Designing a nanobody against a bacterial GIY-YIG domain-containing protein

Target sequence: MEYYVYIIYNEVHDKYYIGQTYSLEKRITEHNLGLSKYTSKYIGGWKMIYSEKFQTREDAMKRERFLKKQKSKNFYRKLANQFMGN

Starting nanobody, numbered sequentially rather than by an antibody scheme: QVQLVESGGGLVQPGGSLRLSCAASGFTFSEATMNWYRQVPGQGLEWVTSISDDGRTGYADSVKGRFTVSRDNPKSTVSLQMNSLKPEDTGVYYCMALLIGPGTKYHWGQGTQVTVSS

Structure prediction before any mutation:
Amino acid sequence: MEYYVYIIYNEVHDKYYIGQTYSLEKRITEHNLGLSKYTSKYIGGWKMIYSEKFQTREDAMKRERFLKKQKSKNFYRKLANQFMGN
Amino acid sequence: QVQLVESGGGLVQPGGSLRLSCAASGFTFSEATMNWYRQVPGQGLEWVTSISDDGRTGYADSVKGRFTVSRDNPKSTVSLQMNSLKPEDTGVYYCMALLIGPGTKYHWGQGTQVTVSS
Repeated sequence: MEYYVYIIYNEVHDKYYIGQTYSLEKRITEHNLGLSKYTSKYIGGWKMIYSEKFQTREDAMKRERFLKKQKSKNFYRKLANQFMGN
Repeated sequence: QVQLVESGGGLVQPGGSLRLSCAASGFTFSEATMNWYRQVPGQGLEWVTSISDDGRTGYADSVKGRFTVSRDNPKSTVSLQMNSLKPEDTGVYYCMALLIGPGTKYHWGQGTQVTVSS
């Protein structure tokens, strides 16, 4: 089973969120419909800006924890730009 | 009592334009983030666009470049200019007000039908 660690960005509210899912498409839809605790405060406008695939949940959890520890908009923006090839 | 009333829907040909309007009352409009969602036949509810209290906007990729959201705080209205309409844009368009605070509140309108068909 494949696991994804992702970063979503809301340009309307200038907010970032890091999460983990088995389906990127389903998860972004849930965020934009207010079905996630942390992002429902800023419902609507969430877009995937970074994703990373893992073979195990343990490796995905390690990566998610690392990204959350950064707590830096500049770090997330730079990572997302490199992901998109900018 | 909070009210959101959408208007301006209708039948248009592909490539045509419509302007939707949403009149708001019963809350401090200038403090709300205003949103447009749509219910497309055979699909779920879909975020279309938002405009924050200070005018920042965001658009779904499927409408970016064709739709423009705007707000008029003195008139308590939000508008959606829809250009280059496609059959895929057919659906019921809902206005939604987001009030961020202790206990975030959502208020939904009743929707207006947009049909894009030859």

Every structure and every verdict on binding here is computed, not measured.

1. Q: A colleague expects arginine in place of Ser50, methionine in place of Arg56 and tyrosine in place of Ile100 to weaken the starting nanobody's binding. Do the predictions agree? A: Yes, they do. The binder's Ser50 and Arg56 originally rest against the target's Val12, with Arg56 hydrogen-bonding to its backbone, while Ile100 meets the target's Tyr42. The variant cannot be placed reliably, so the cause is unclear. The starting design remains the incumbent, the best so far.

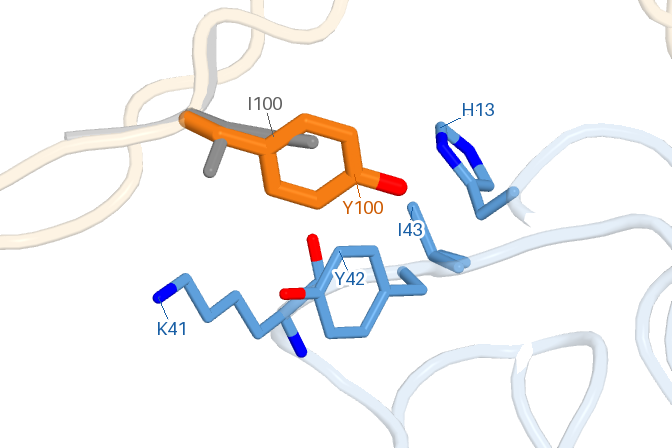
Tyrosine in place of Ile100, overlaid on the earlier pose near target Tyr42, with the old side chain gray, the new one orange and target residues blue. Here and below, any dashes link polar atoms that lie close in one sampled model; the description keeps to bonds found in a majority of the models.

2. Q: Do asparagine in place of Ser52, asparagine in place of Leu98 and lysine in place of Ile100 make the binder stickier? A: Yes, much stickier, by prediction. In CDR2, Ser52 only grazed the target's Val12, whereas Asn52 lies against it and hydrogen-bonds to its backbone. In CDR3, Asn98 keeps leucine's contact with target Ile43 and bonds to the backbone of target Lys41. Both CDR3 positions let go of target Tyr42. Small amides plausibly suit the exposed backbone of these target loops, though no mutation is tested alone. All three enter the new incumbent.

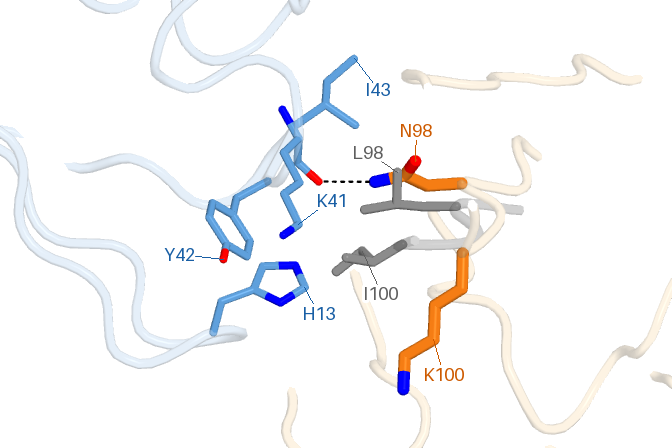
Asparagine in place of Leu98 and lysine in place of Ile100, with target Lys41, Tyr42 and Ile43.

3. Q: Would a design with arginine in place of Ser50, lysine in place of Asn52 and serine in place of Tyr106 be preferred? A: No, the incumbent is predicted to bind far better. No dependable pose emerges. Long, charged side chains may crowd the target's Val12, and serine is probably too short to copy Tyr106, which reaches the target's Ser40 backbone and Ile43.

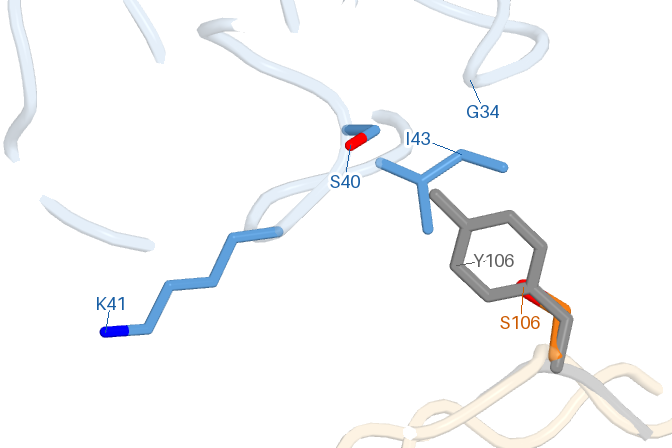
Serine in place of Tyr106, overlaid on the earlier pose near target Ser40 and Ile43.

4. Q: What do threonine in place of Arg56, aspartate in place of Asn98 and valine in place of Thr104 do to affinity? A: They lower predicted affinity sharply, leaving the pose uncertain. In the incumbent, Arg56 bonds to the target backbone at Glu11 and Val12, Asn98 does so at Lys41, and Thr104 touches target Ser40. Threonine lacks arginine's reach and aspartate lacks asparagine's hydrogen-bond donor, so either could contribute.

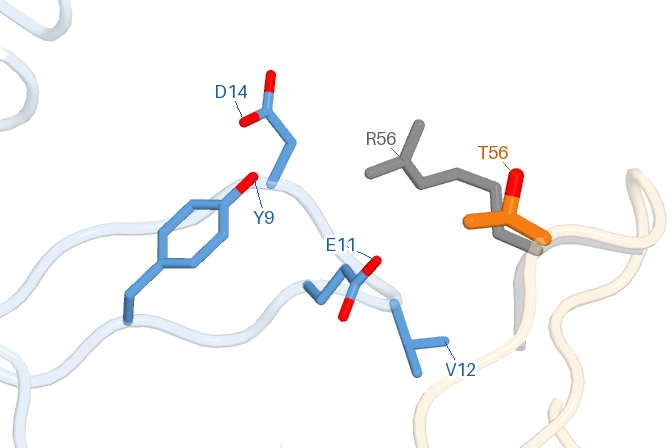
Threonine in place of Arg56, with target Glu11 and Val12.

5. Q: Are arginine in place of Asn52, histidine in place of Tyr59 and leucine in place of Thr104 expected to enhance or reduce affinity? A: To reduce it greatly. Arg52 lies against the target's Val12 and His13 but gives up asparagine's backbone bond, a likely cost. His59 preserves the binder's main-chain bonds to target Glu11 and Lys47, and Leu104 still meets target Ser40.

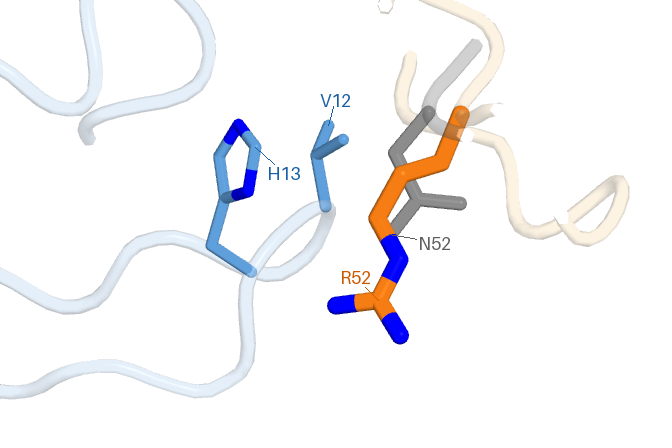
Arginine in place of Asn52, with target Val12 and His13.

6. Q: Is my colleague right that serine in place of Tyr59 and glutamate in place of Tyr106 give poorer binding than the incumbent? A: Yes, far poorer in the model, with no trustworthy pose. Tyr59 bonds through its main chain, which serine could also do. Suspicion falls more on Glu106, which would bring a charge to where a ring covered the target's hydrophobic Ile43.

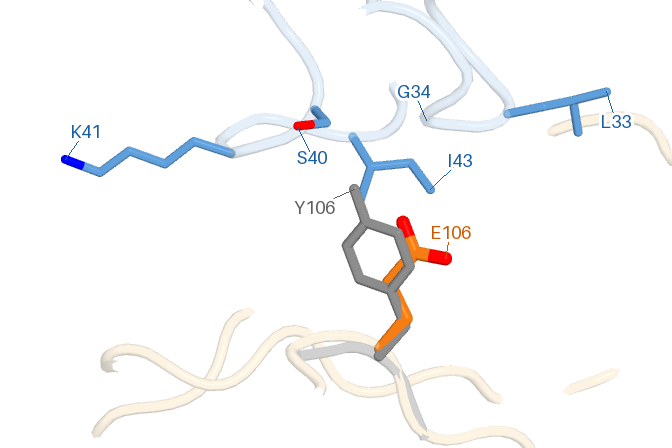
Glutamate in place of Tyr106, overlaid on the earlier pose near target Ser40 and Ile43.

7. Q: Is the binder stickier with leucine in place of Asn35, glutamine in place of Leu99 and glycine in place of Pro102? A: Yes, it is predicted to be stickier. Asn35, in CDR1, only brushed the target's Ile43, while leucine settles against it, a hydrophobic pairing that may explain the gain. Positions 99 and 102 have no lasting target contact before or after, and the binder's Tyr59 loses its bond to target Glu11. The incumbent takes all three mutations.

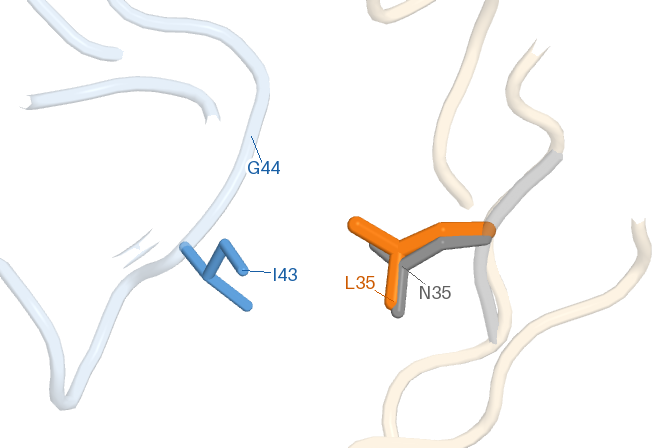
Leucine in place of Asn35, with target Ile43 and Gly44.

8. Q: Would glutamate in place of Asp54 and proline in place of Thr104 be preferred for engaging the target? A: Yes, this design is computed to bind better. The contacts do not show why: position 54 still makes no consistent contact, and proline meets the target's Ser40 as threonine did. Proline may stiffen CDR3 in a useful shape. Both mutations are carried forward.

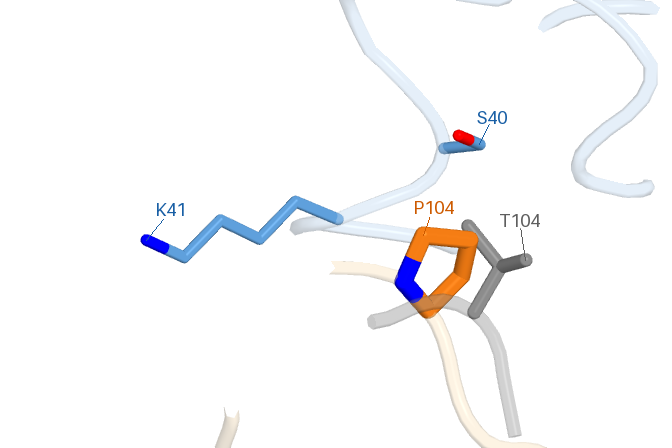
Proline in place of Thr104, with target Ser40 and Lys41.

9. Q: How does affinity respond to valine in place of Thr33, alanine in place of Gly101 and asparagine in place of Tyr106? A: Predicted affinity falls steeply. Val33 retains contact with the target's His13, and Ala101 loses only a faint touch on target Lys41. Asn106, however, hardly reaches target Ile43 and abandons target Gly34 and Ser40. The binder's Tyr37, Asn98 and Pro104 also lose interactions, suggesting that the surrounding patch loosens.

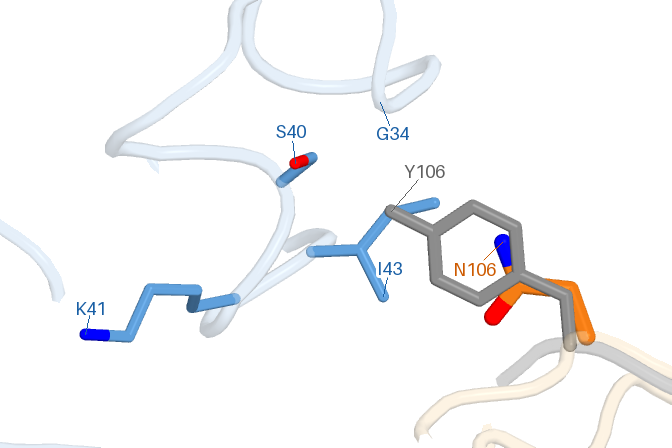
Asparagine in place of Tyr106, with target Gly34, Ser40 and Ile43.

10. Q: Should valine in place of Asn98, leucine in place of Pro104 and methionine in place of Tyr106 enhance or reduce affinity? A: They are expected to reduce it heavily. Leu104 still touches the target's Ser40, but Val98 and Met106 forfeit the bonds to the target backbone at Lys41 and Ser40, and both merely skim target Ile43. Hydrophobicity alone seems a poor substitute here.

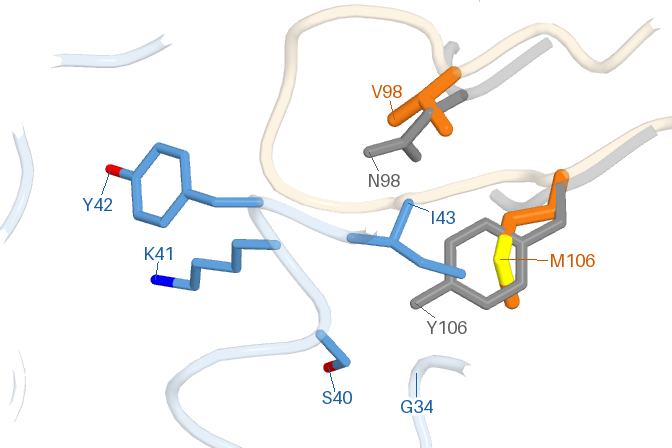
Methionine in place of Tyr106 and valine in place of Asn98, with target Ser40, Lys41 and Ile43.

11. Q: My colleague thinks glycine in place of Leu35, aspartate in place of Ser50 and tyrosine in place of Arg56 weaken binding. Is that so? A: Yes, severely, according to the prediction, which finds no convincing pose. Glycine has no side chain to cover the target's Ile43, aspartate would put a charge beside target Val12, and tyrosine is unlikely to reproduce arginine's backbone bonds.

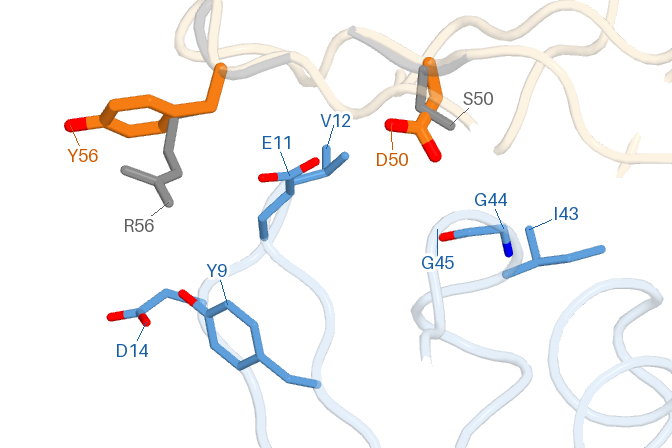
Tyrosine in place of Arg56 and aspartate in place of Ser50, overlaid on the earlier pose near target Glu11 and Val12.

12. Q: Do aspartate in place of Asn52, methionine in place of Arg56 and asparagine in place of Gly101 make the binder stickier? A: No, much less sticky in the model. The pose shifts, and although Asp52 stays against the target's Val12, neither it nor Met56 bonds to that loop's backbone. Neither side chain is a hydrogen-bond donor, which may be why. Asn101 has no persistent contact.

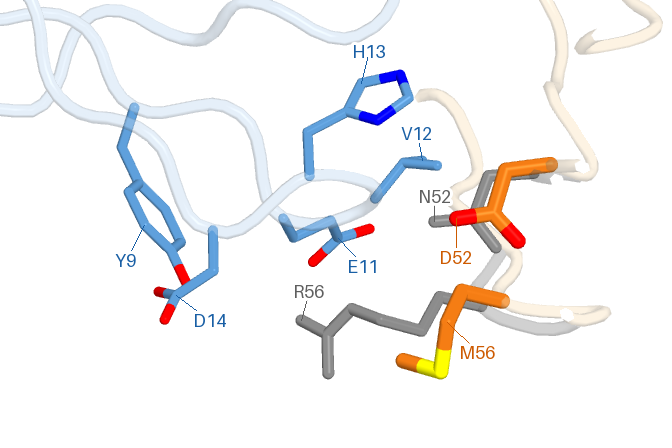
Methionine in place of Arg56 and aspartate in place of Asn52, with target Glu11, Val12 and His13.

13. Q: Would serine in place of Gly58, leucine in place of Tyr59 and phenylalanine in place of Tyr106 be preferred to the incumbent? A: No, predictions strongly favor the incumbent. Ser58 gains a hydrogen bond to the target's Glu11, and Leu59 keeps the main-chain bond to target Lys47. Phe106 still covers target Ile43 but, lacking a hydroxyl, loses the bond to target Ser40. The binder's Arg56 also loses its bond to target Val12, so these losses may outweigh the gain.

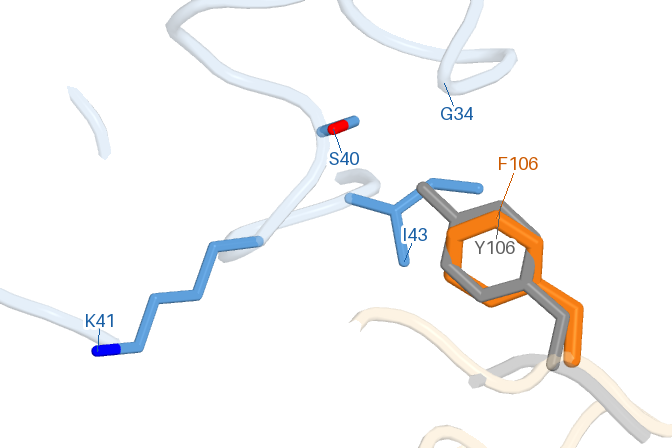
Phenylalanine in place of Tyr106, with target Gly34, Ser40 and Ile43.

14. Q: What happens to affinity with tryptophan in place of Asn52 and leucine in place of Gly101? A: Computed affinity drops sharply, and the binder's placement becomes unreliable. Tryptophan may be too bulky for asparagine's spot against the target's Val12, and leucine could disturb CDR3 where glycine skirted target Lys41.

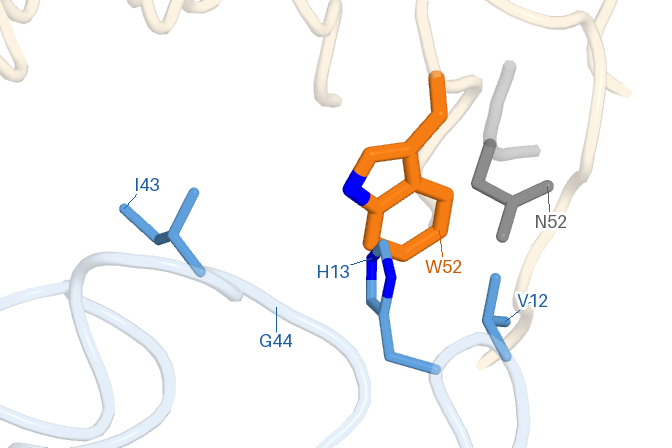
Tryptophan in place of Asn52, with target Val12 and His13.

15. Q: Are asparagine in place of Leu35, valine in place of Pro104 and arginine in place of Tyr106 expected to be enhancing or reducing? A: Strongly reducing. Arg106 preserves tyrosine's bond to the target's Ser40 backbone and its contact with Ile43, though not with Gly34. Asn35 and Val104 make only glancing contact with target Ile43 and Ser40, respectively. Keeping the hydrogen bond apparently cannot offset looser packing.

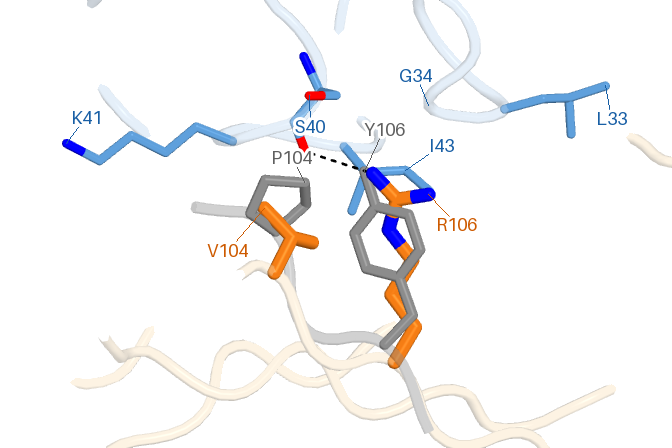
Arginine in place of Tyr106 and valine in place of Pro104, with target Gly34, Ser40 and Ile43.

16. Q: Do isoleucine in place of Asn52 and glycine in place of Arg56 give poorer binding, as my colleague suspects? A: Yes, predicted binding is far poorer. Ile52 only brushes the target's Val12 and His13, Gly56 no longer engages the target, and the binder's Thr33 slips off His13. Losing these CDR2 bonds to the target backbone probably frees that loop.

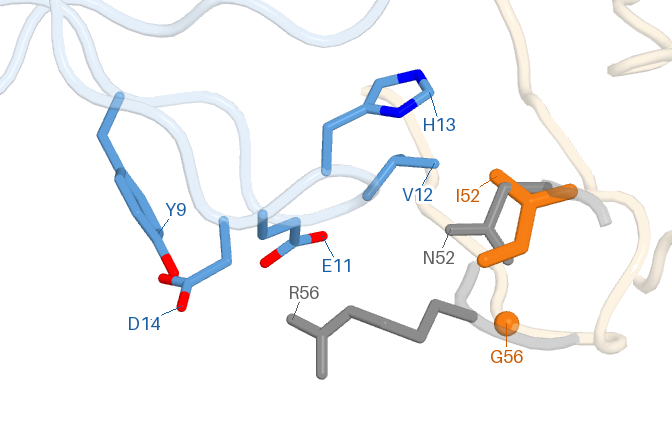
Glycine in place of Arg56 and isoleucine in place of Asn52, with target Glu11, Val12 and His13.

17. Q: Do glutamine in place of Asn98 and valine in place of Tyr106 make the binder stickier? A: No, it is modelled as about equally sticky. Val106 loses the bond to the target's Ser40 and scarcely meets target Ile43, from which the binder's Leu35 and Tyr37 also withdraw. But the longer Gln98 bonds to the target backbone at Ser40, Lys41 and Ile43, plausibly compensating. The incumbent stays.

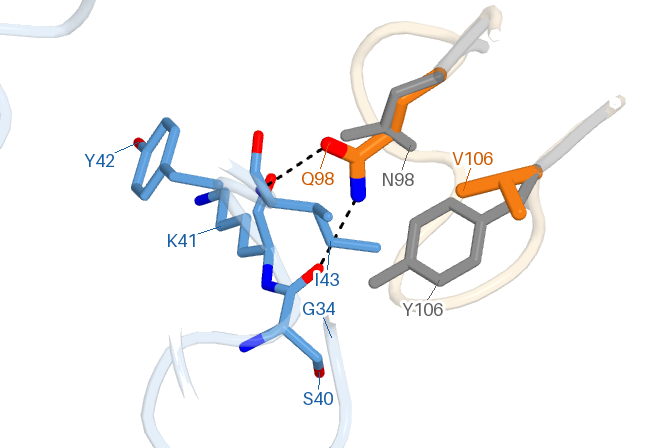
Glutamine in place of Asn98 and valine in place of Tyr106, with target Ser40, Lys41 and Ile43.

The best overall is design 8, predicted to bind far better than the start, with a confidently modelled interface: QVQLVESGGGLVQPGGSLRLSCAASGFTFSEATMLWYRQVPGQGLEWVTSINDEGRTGYADSVKGRFTVSRDNPKSTVSLQMNSLKPEDTGVYYCMANQKGGGPKYHWGQGTQVTVSS

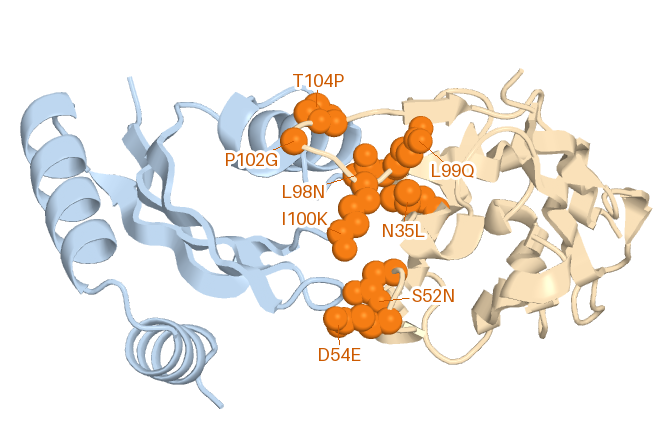
The final complex, target pale blue and binder pale orange, with side chains that differ from the start as orange spheres.

The predictions favor hydrogen bonds to exposed target backbone, supported by close packing, although mutations always came in groups and individual credit is inferred. At the target's Glu11 to His13 loop, they favor a compact amide at binder position 52, a long donor at 56 (arginine) and a small serine at 50. At the target's Ser40 to Ile43 stretch, they favor an amide at binder position 98, hydrophobic leucine at 35, proline at 104 and tyrosine at 106. Tyr106 is replaced without predicted loss only alongside Gln98.

The rest of the modelled interface pairs the binder's Tyr37 and Leu45 with target Leu33, Trp47 with target Gly44 and Gly45, Met96 with target Ile43, and Asp61 with target Lys47 in a salt bridge. These binder positions were never varied. The predictions argue against bulk or charge at binder positions 50 and 52, against removing Arg56, and against trading backbone hydrogen bonds for hydrophobic contact alone.